Fitting a helical minibinder to a leucine-rich repeat protein

How do you grip a surface where charged groups and aromatic rings sit side by side? That is the problem posed by this site on a leucine-rich repeat domain-containing protein from a Chlamydiota bacterium. Its strands display arginine, lysine, histidine and tryptophan, while nearby helices and loops add aspartates and asparagines. Covering a ring sheds water, but covering a charge is costly unless it finds a partner.

Here is the target: MNINSIIKIWERIQNDYPRLLDYPDFTQLEDETCSAIIEKFDVWTKKNKDNISRLHLDILNLKYLPEAIGNLSKLECLWLGNNQISTLPETLGNLRNLKKLWLGNNPIGTLPENVEKFIKSIEEKD

And here is our starting binder, 94 residues long: SREEKRQEYLEKLKKLALSLYRYANELAVYIDTESEEFKRIEDAIFEVTNMYGAVSNAPEFTEELEEEAEEVVEEQEEYVEELEEKLEEAERKQ

Predicted structure:
């Protein structure tokens, strides 16, 4: 369960995309169950997927990247530097428009084979 | 202390990164994101976040590392001011 990471990411998105709709009241999210928050973020990312092409998620003390990030199919640039991420979700491979991915200064360990191949395919398109 | 200085520089670098993210997102409405002008913003983000990592991960916050961090901070503070002016100009043309 990675509720703190979801809230941090959602708040960063609001800062970068203040005109998107249906952001939650983040103070009220603390009253909800983990599964409800995960589901709400999943629904929200699917609803807003066409409007998000760049994410700067650096320096957020993230330990995990939620699976719902894979819903953002129009994403072209993803910055994840200076976090505590050790693995990445398999849904990262759904980001077929991704041109730039920065993972510097993370304790990345063993990645799933499909994720590792996906990352290499991005580096080769340089 | 040296560790208090390390934390001061980490805070400065984080604030610069946040400013650069904001200006990159706001200017993306007006500037072709494949242009050299926009790539310069991305290069600035890369430089600031790499310095943050270097300062954060160093075993000791040496005077040499402090000097490197200060150069990045000074350079990028000037660039952020330049980006603010560019955004104001772009908004005026609307």
């Amino acid at each position: 369960m990675n509720i703190n990471s979801i809230i941090k990411i959602w708040e960063r998105i609001q800062n970068d995309y203040p005109r998107l709709l249906d952001y939650p009241d983040f103070t009220q999210l603390e009253d909800e169950t983990c599964s409800a928050i995960i589901e709400k973020f999943d629904v929200w990312t699917k609803k807003n997927k066409d409007n998000i092409s760049r994410l700067h998620l650096d320096i957020l003390n993230l330990k995990y990247l939620p699976e719902a990030i894979g819903n953002l199919s129009k994403l072209e640039c993803l910055w994840l530097g200076n976090n505590q991420i050790s693995t990445l979700p398999e849904t990262l491979g759904n980001l077929r428009n991704l041109k730039k991915l920065w993972l510097g200064n993370n304790p990345i360990g063993t990645l799933p084979e499909n994720v590792e191949k996906f990352i290499k395919s991005i580096e080769e398109k340089d | 202390s040296r560790e208090e200085k390390r934390q001061e520089y980490l805070e400065k670098l984080k604030k610069l990164a946040l400013s650069l993210y904001r200006y990159a997102n706001e200017l993306a409405v007006y500037i072709d994101t494949e242009s050299e002008e926009f790539k310069r913003i991305e290069d600035a983000i890369f430089e600031v976040t790499n310095m943050y990592g270097a300062v954060s991960n160093a075993p000791e916050f040496t005077e040499e590392l402090e000097e490197e961090a200060e150069e990045v901070v000074e350079e990028q503070e000037e660039y952020v001011e330049e980006l603010e002016e560019k955004l104001e100009e772009a908004e005026r043309k609307q």

Every structure and binding effect we discuss is computed, and none has been measured.

At the outset, the binder's first helix lays Lys14, Leu18 and Tyr21 against the target's Ile59, Arg12 and His56/Asp58, respectively. Its second helix, from Phe38 to Gly53, crosses the target's strands and adjoining loops. Substitutions are always in the binder, and each trial modifies the running best.

Trial 1. The predicted effect of T49Q and Y52M on binding is severely detrimental. In the second helix, Thr49 rests on the target's Asp58 and makes a backbone hydrogen bond to Asn82, while Tyr52 covers Ile59 and Asn82. With longer, more flexible side chains at both positions, no reliable complex emerges, so we cannot say which matters more.

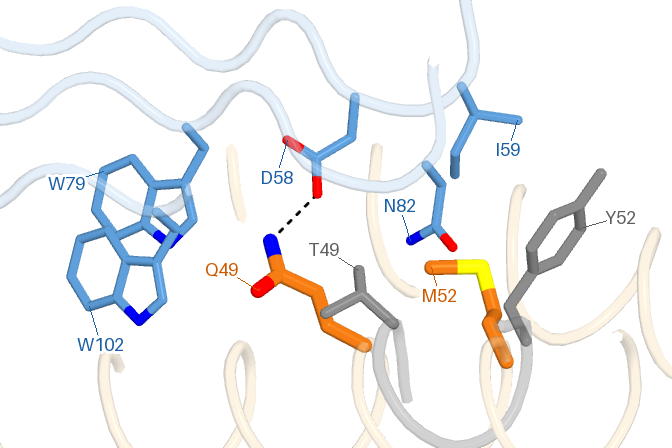
T49Q and Y52M near Asp58, Ile59 and Asn82, with old side chains gray, new ones orange and target residues blue. Only one of the repeated predictions is pictured each time, with dashes for its possible hydrogen bonds; the text counts only contacts that most of the models share.

Trial 2. The binder with K14L, L18Y, F38I and Y52L is predicted to underperform the running best by far. These substitutions reshape contacts with the target's Ile59, Arg12, Arg54 and Asn82 across two helices. The variant's placement is too uncertain to reveal new contacts or single out a cause.

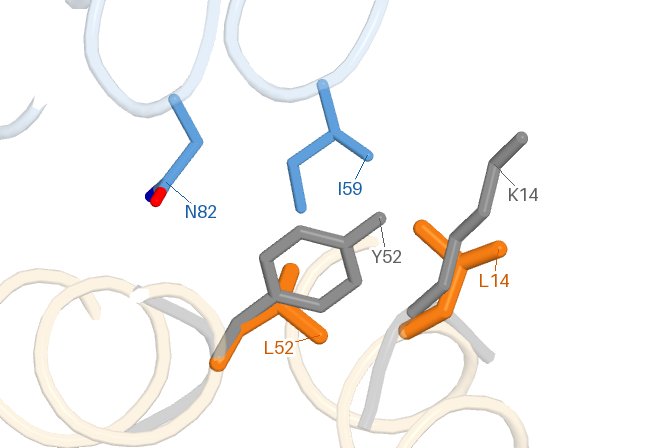
Y52L and K14L beside the target's Ile59 and Asn82.

Trial 3. Next, K5R, N25T, I45M and V73I together give a stronger predicted binder, which becomes the running best. In the first helix, Asn25 only brushes the target, whereas Thr25 nestles against its Asp16 and Tyr17 and hydrogen-bonds to His56. Met45 keeps the contact with the target's Trp79 and also reaches His56. Positions 5 and 73 make no lasting contact, so the closer fit at 25 and 45 is the likelier explanation.

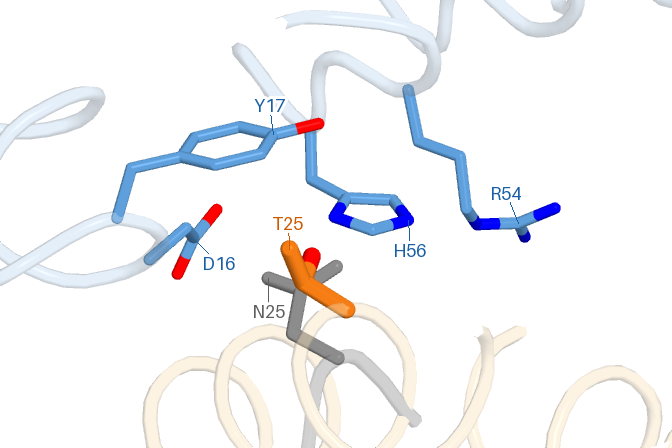
N25T among the target's Asp16, Tyr17, Arg54 and His56.

Trial 4. Introducing E26D and E42A sharply decreases predicted affinity. Glu42, in the second helix, forms salt bridges with the target's Arg54 and Lys100; alanine merely grazes Trp79. Position 26 gives up only a faint contact, and the binder's Thr25 loses its hydrogen bond. Leaving those positive charges without their carboxylate is probably the main cost.

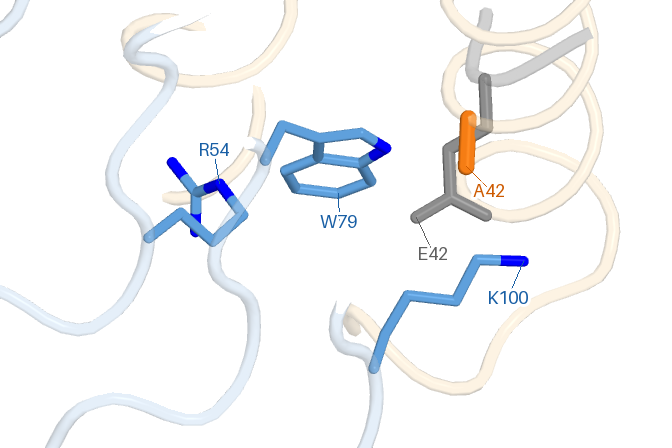
E42A with the target's Arg54, Trp79 and Lys100.

Trial 5. The computed effect of K14E, M45F, Y52S and E91D is strongly unfavorable, and no dependable binding mode appears. A rigid ring at 45 may crowd the target's His56 and Trp79, while serine at 52 is probably too small to cover Ile59. Both are conjectures, since four things change at once.

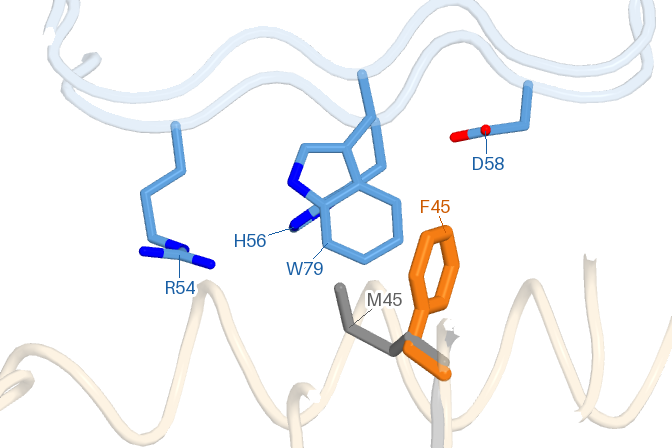
M45F laid onto the earlier design's pose, near the target's His56 and Trp79.

Trial 6. The binder with Y21H and A24E roughly matches the running best in predicted binding. His21 keeps tyrosine's contact with the target's His56 and its hydrogen bond to Asp58, but no longer lies against Arg12 or Asp58. Glu24 adds a salt bridge to Arg54 and a hydrogen bond to His56, while the binder's Thr25 loses its own. Gains and losses plausibly cancel, and we keep neither substitution.

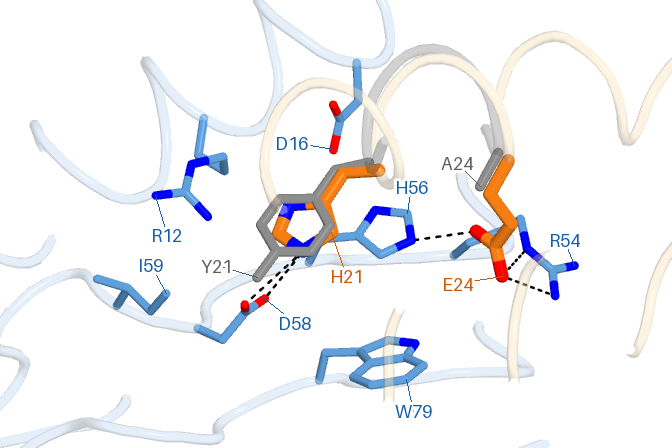
Y21H and A24E facing the target's Arg12, Arg54, His56 and Asp58.

Trial 7. Built with Y52L and G53L, the next variant is predicted to be neither stronger nor weaker. Leu52 holds only the target's Ile59, but Leu53 now lies against both Ile59 and Asn82, and several other contacts shift. The leucine pair seems to share tyrosine's job. We stay with the running best.

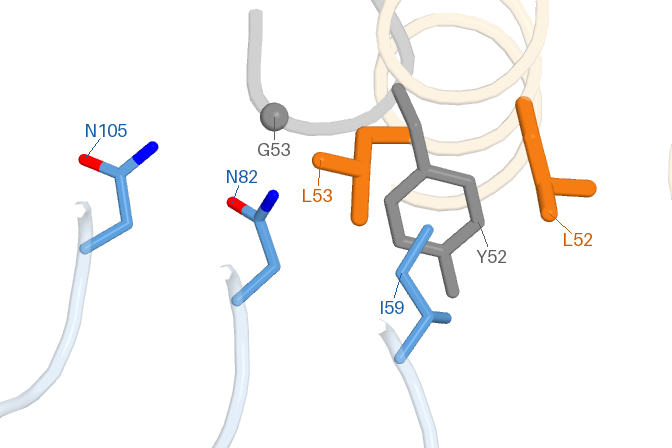
Y52L and G53L by the target's Ile59, Asn82 and Asn105.

Trial 8. Introducing M45I and T49N increases predicted affinity, and both go forward. Asn49 preserves threonine's contacts and adds a hydrogen bond to the target's Asp58, a natural partner for an amide. Position 45 returns to isoleucine, still on Trp79 but with less reach toward His56, and the binder's Thr25 loses its hydrogen bond. That points to Asn49 as the probable source of the gain, though it is not tested alone.

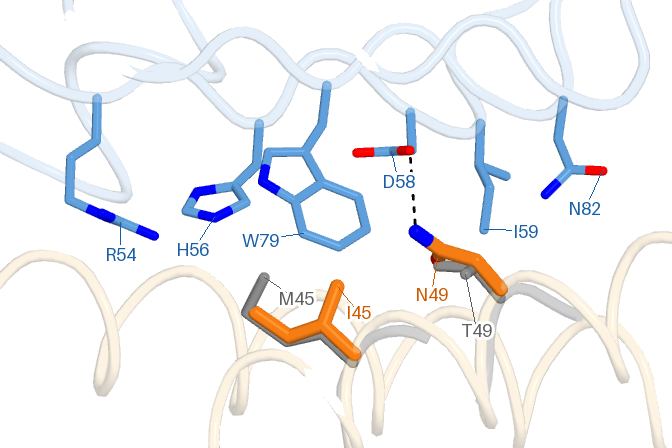
T49N and M45I with the target's His56, Asp58, Trp79 and Asn82.

Trial 9. The predicted effect of K14E and E36P is neutral, so neither is retained. Glu14 leans on the target's Ile59 just as lysine does, and position 36 stays clear of the interface. Since reversing the charge makes little difference, the contact at 14 probably relies on the side chain's hydrocarbon stem.

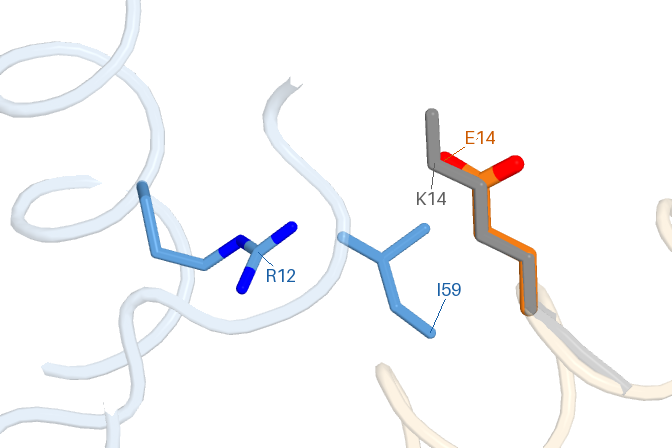
K14E near the target's Arg12 and Ile59.

Trial 10. The binder with A17V, E26K, A28S and F46D falls far behind the running best in predicted binding. Asp46 gains a salt bridge to the target's Lys100 but abandons Trp79 and Trp102, which phenylalanine covers. The binder's Lys26 and Glu91 are left without salt bridges to Arg19, while positions 17 and 28 remain marginal. An ion pair seems a poor exchange for covering two tryptophans.

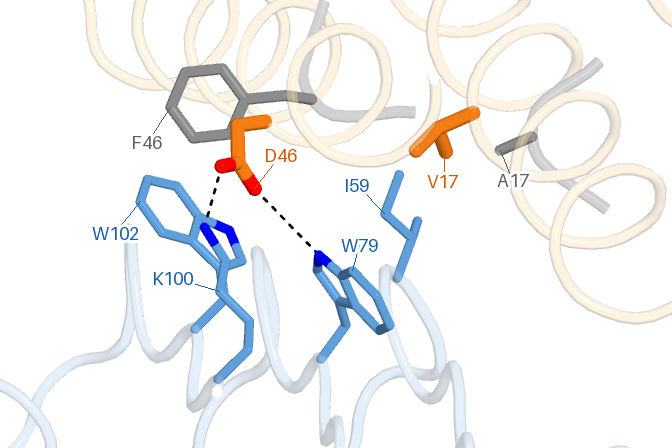
F46D and A17V with the target's Ile59, Trp79, Lys100 and Trp102.

Trial 11. The Y23I, E26M and E85K variant is predicted to be the stronger binder and becomes the running best. Yet Met26 trades a salt bridge with the target's Arg19 for a glancing touch on Asp16, and the binder's Glu34 loses its pairing with Lys99. Positions 23 and 85 have no persistent contact. The contacts do not explain this gain.

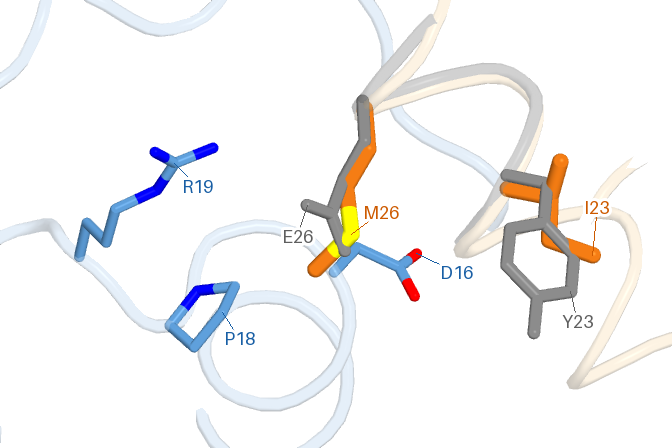
E26M and Y23I near the target's Asp16, Pro18 and Arg19.

Trial 12. Introducing K14R, M26W and E42D leaves predicted affinity about the same, and we set them aside. Arg14 still meets the target's Ile59. Trp26 reaches Pro18 and hydrogen-bonds to the backbone of Asp16, with no net benefit. Notice that Asp42 keeps the salt bridges to Arg54 and Lys100 and touches Trp79, suggesting that charge matters more here than length.

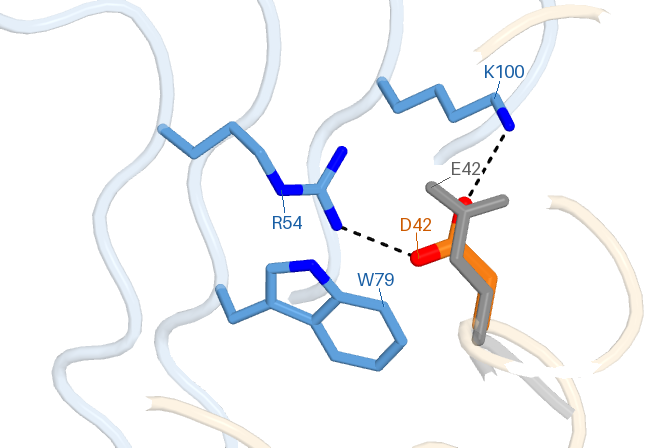
E42D beside the target's Arg54, Trp79 and Lys100.

Trial 13. The modelled effect of F46R and N49Y on binding is highly detrimental. Arg46 touches the target's Trp79 but lets go of Trp102. Tyr49 reaches both tryptophans and keeps the backbone bond to Asn82, yet leaves Asp58. Apparently a ring at 49 cannot make up for losing both the phenylalanine and the amide.

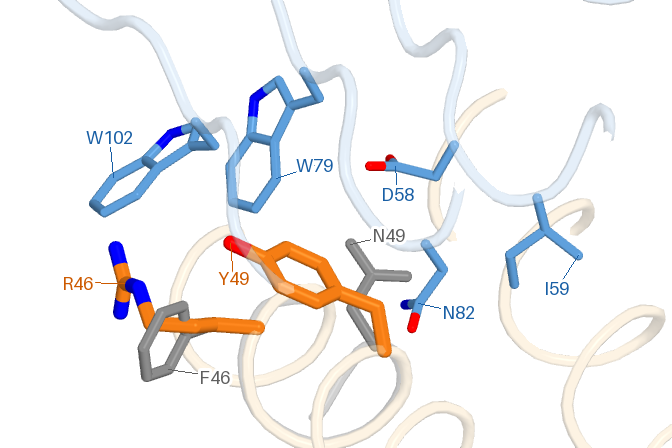
F46R and N49Y among the target's Asp58, Trp79, Asn82 and Trp102.

Trial 14. The binder with L18A, Y21E, F46L and E91W is expected to underperform the running best. Ala18 no longer reaches the target's Arg12. Glu21 pairs with that arginine but sits close to Asp58, where like charges should repel. Trp91, in the third helix, forfeits a salt bridge to Arg19. Leu46 still covers both tryptophans, perhaps why the drop is milder than in trials placing a charge there.

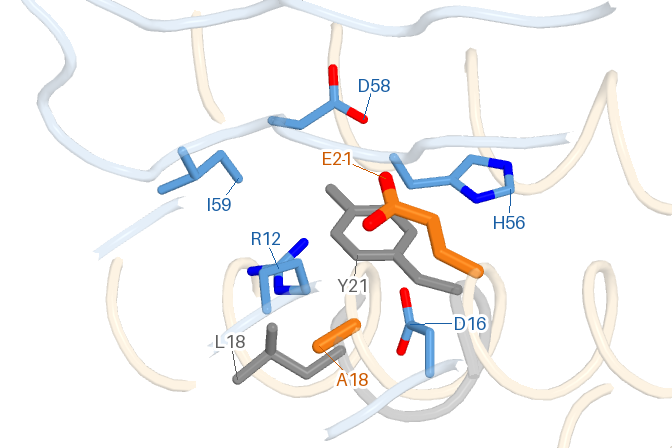
Y21E and L18A facing the target's Arg12, His56 and Asp58.

Trial 15. Built with A24R, T33I and F38E, this variant is a far weaker predicted binder. All three positions neighbor the target's Arg54. Arg24 brings a like charge against it, Ile33 loses a light touch, and Glu38 replaces ring packing with a salt bridge. The binder's Asn49 also loses its hydrogen bond to Asp58. Repulsion and lost packing may outweigh the new ion pair.

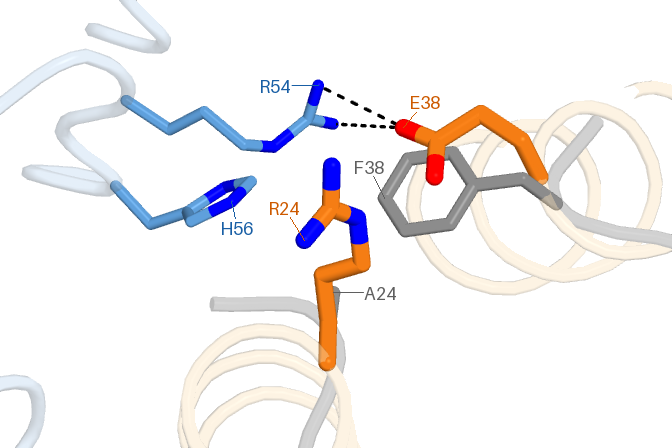
A24R and F38E around the target's Arg54 and His56.

Trial 16. Introducing Y21R and A24V greatly decreases predicted affinity. Arg21 pairs with the target's Asp16 but leaves Asp58 and crowds the positive Arg12, which the binder's Leu18 stops touching. Val24 only skims His56. With opposite charges flanking position 21, either sign seems to meet repulsion.

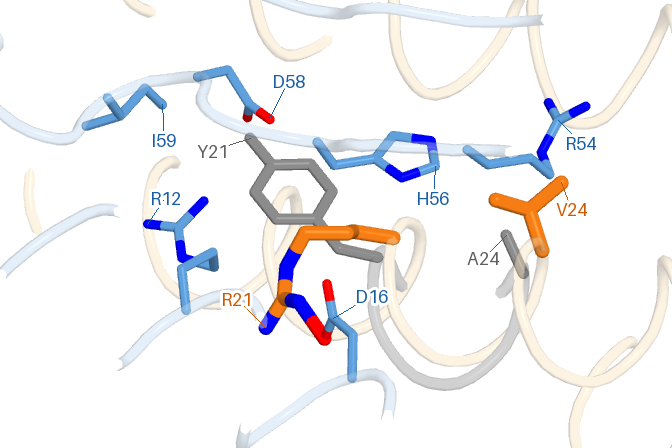
Y21R and A24V near the target's Arg12, Asp16, His56 and Asp58.

Trial 17. The predicted effect of F38Y, I45E and G53N is very unfavorable, with no trustworthy complex to inspect. Glu45 would put a charge where isoleucine shelters the target's His56 and Trp79. That is a plausible cause, but the added hydroxyl near Arg54 or amide near Asn82 could contribute.

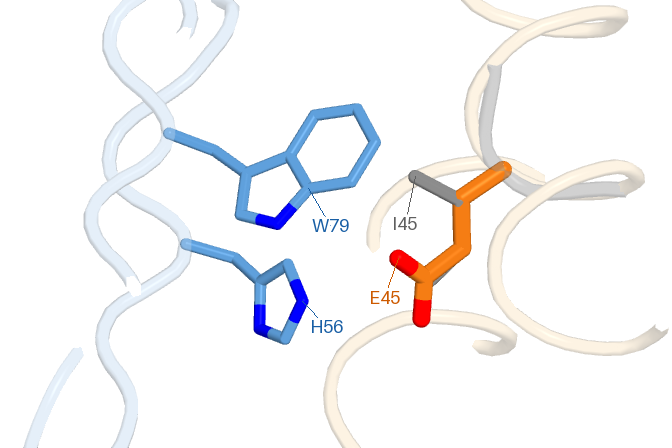
I45E laid onto the earlier design's pose, beside the target's His56 and Trp79.

The overall best is the design from trial 11, carrying K5R, Y23I, N25T, E26M, T49N, V73I and E85K. Its interface is confidently modelled, and it is predicted to bind far better than the start.

Here is its sequence: SREERRQEYLEKLKKLALSLYRIATMLAVYIDTESEEFKRIEDAIFEVNNMYGAVSNAPEFTEELEEEAEEVIEEQEEYVEELEKKLEEAERKQ

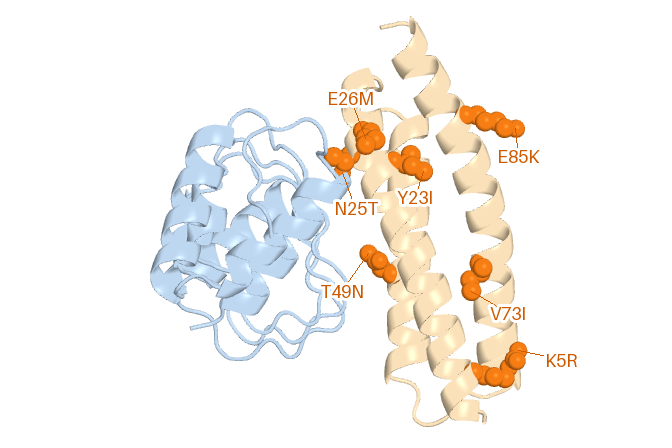
The final complex, with the target pale blue, the binder pale orange and side chains that differ from the start as orange spheres.

So what does this target want? Most substitutions came in groups, so these preferences are inferences. On the binder's second helix, the predictions favor isoleucine or methionine at 45 and phenylalanine at 46 over the target's tryptophans, an acid at 42 for Arg54 and Lys100, and asparagine at 49 for Asp58. They favor keeping Phe38 on Arg54 and covering Ile59 and Asn82 with Tyr52, or with leucines at both 52 and 53.

On the first helix, they favor Leu18 against the target's Arg12, a neutral ring at 21, and threonine at 25 by Asp16 and Tyr17. Position 14 accepts either charge. They disfavor charges at 21, 45 and 46, arginine at 24, removing the acid at 42, and trading a ring's packing for a new salt bridge.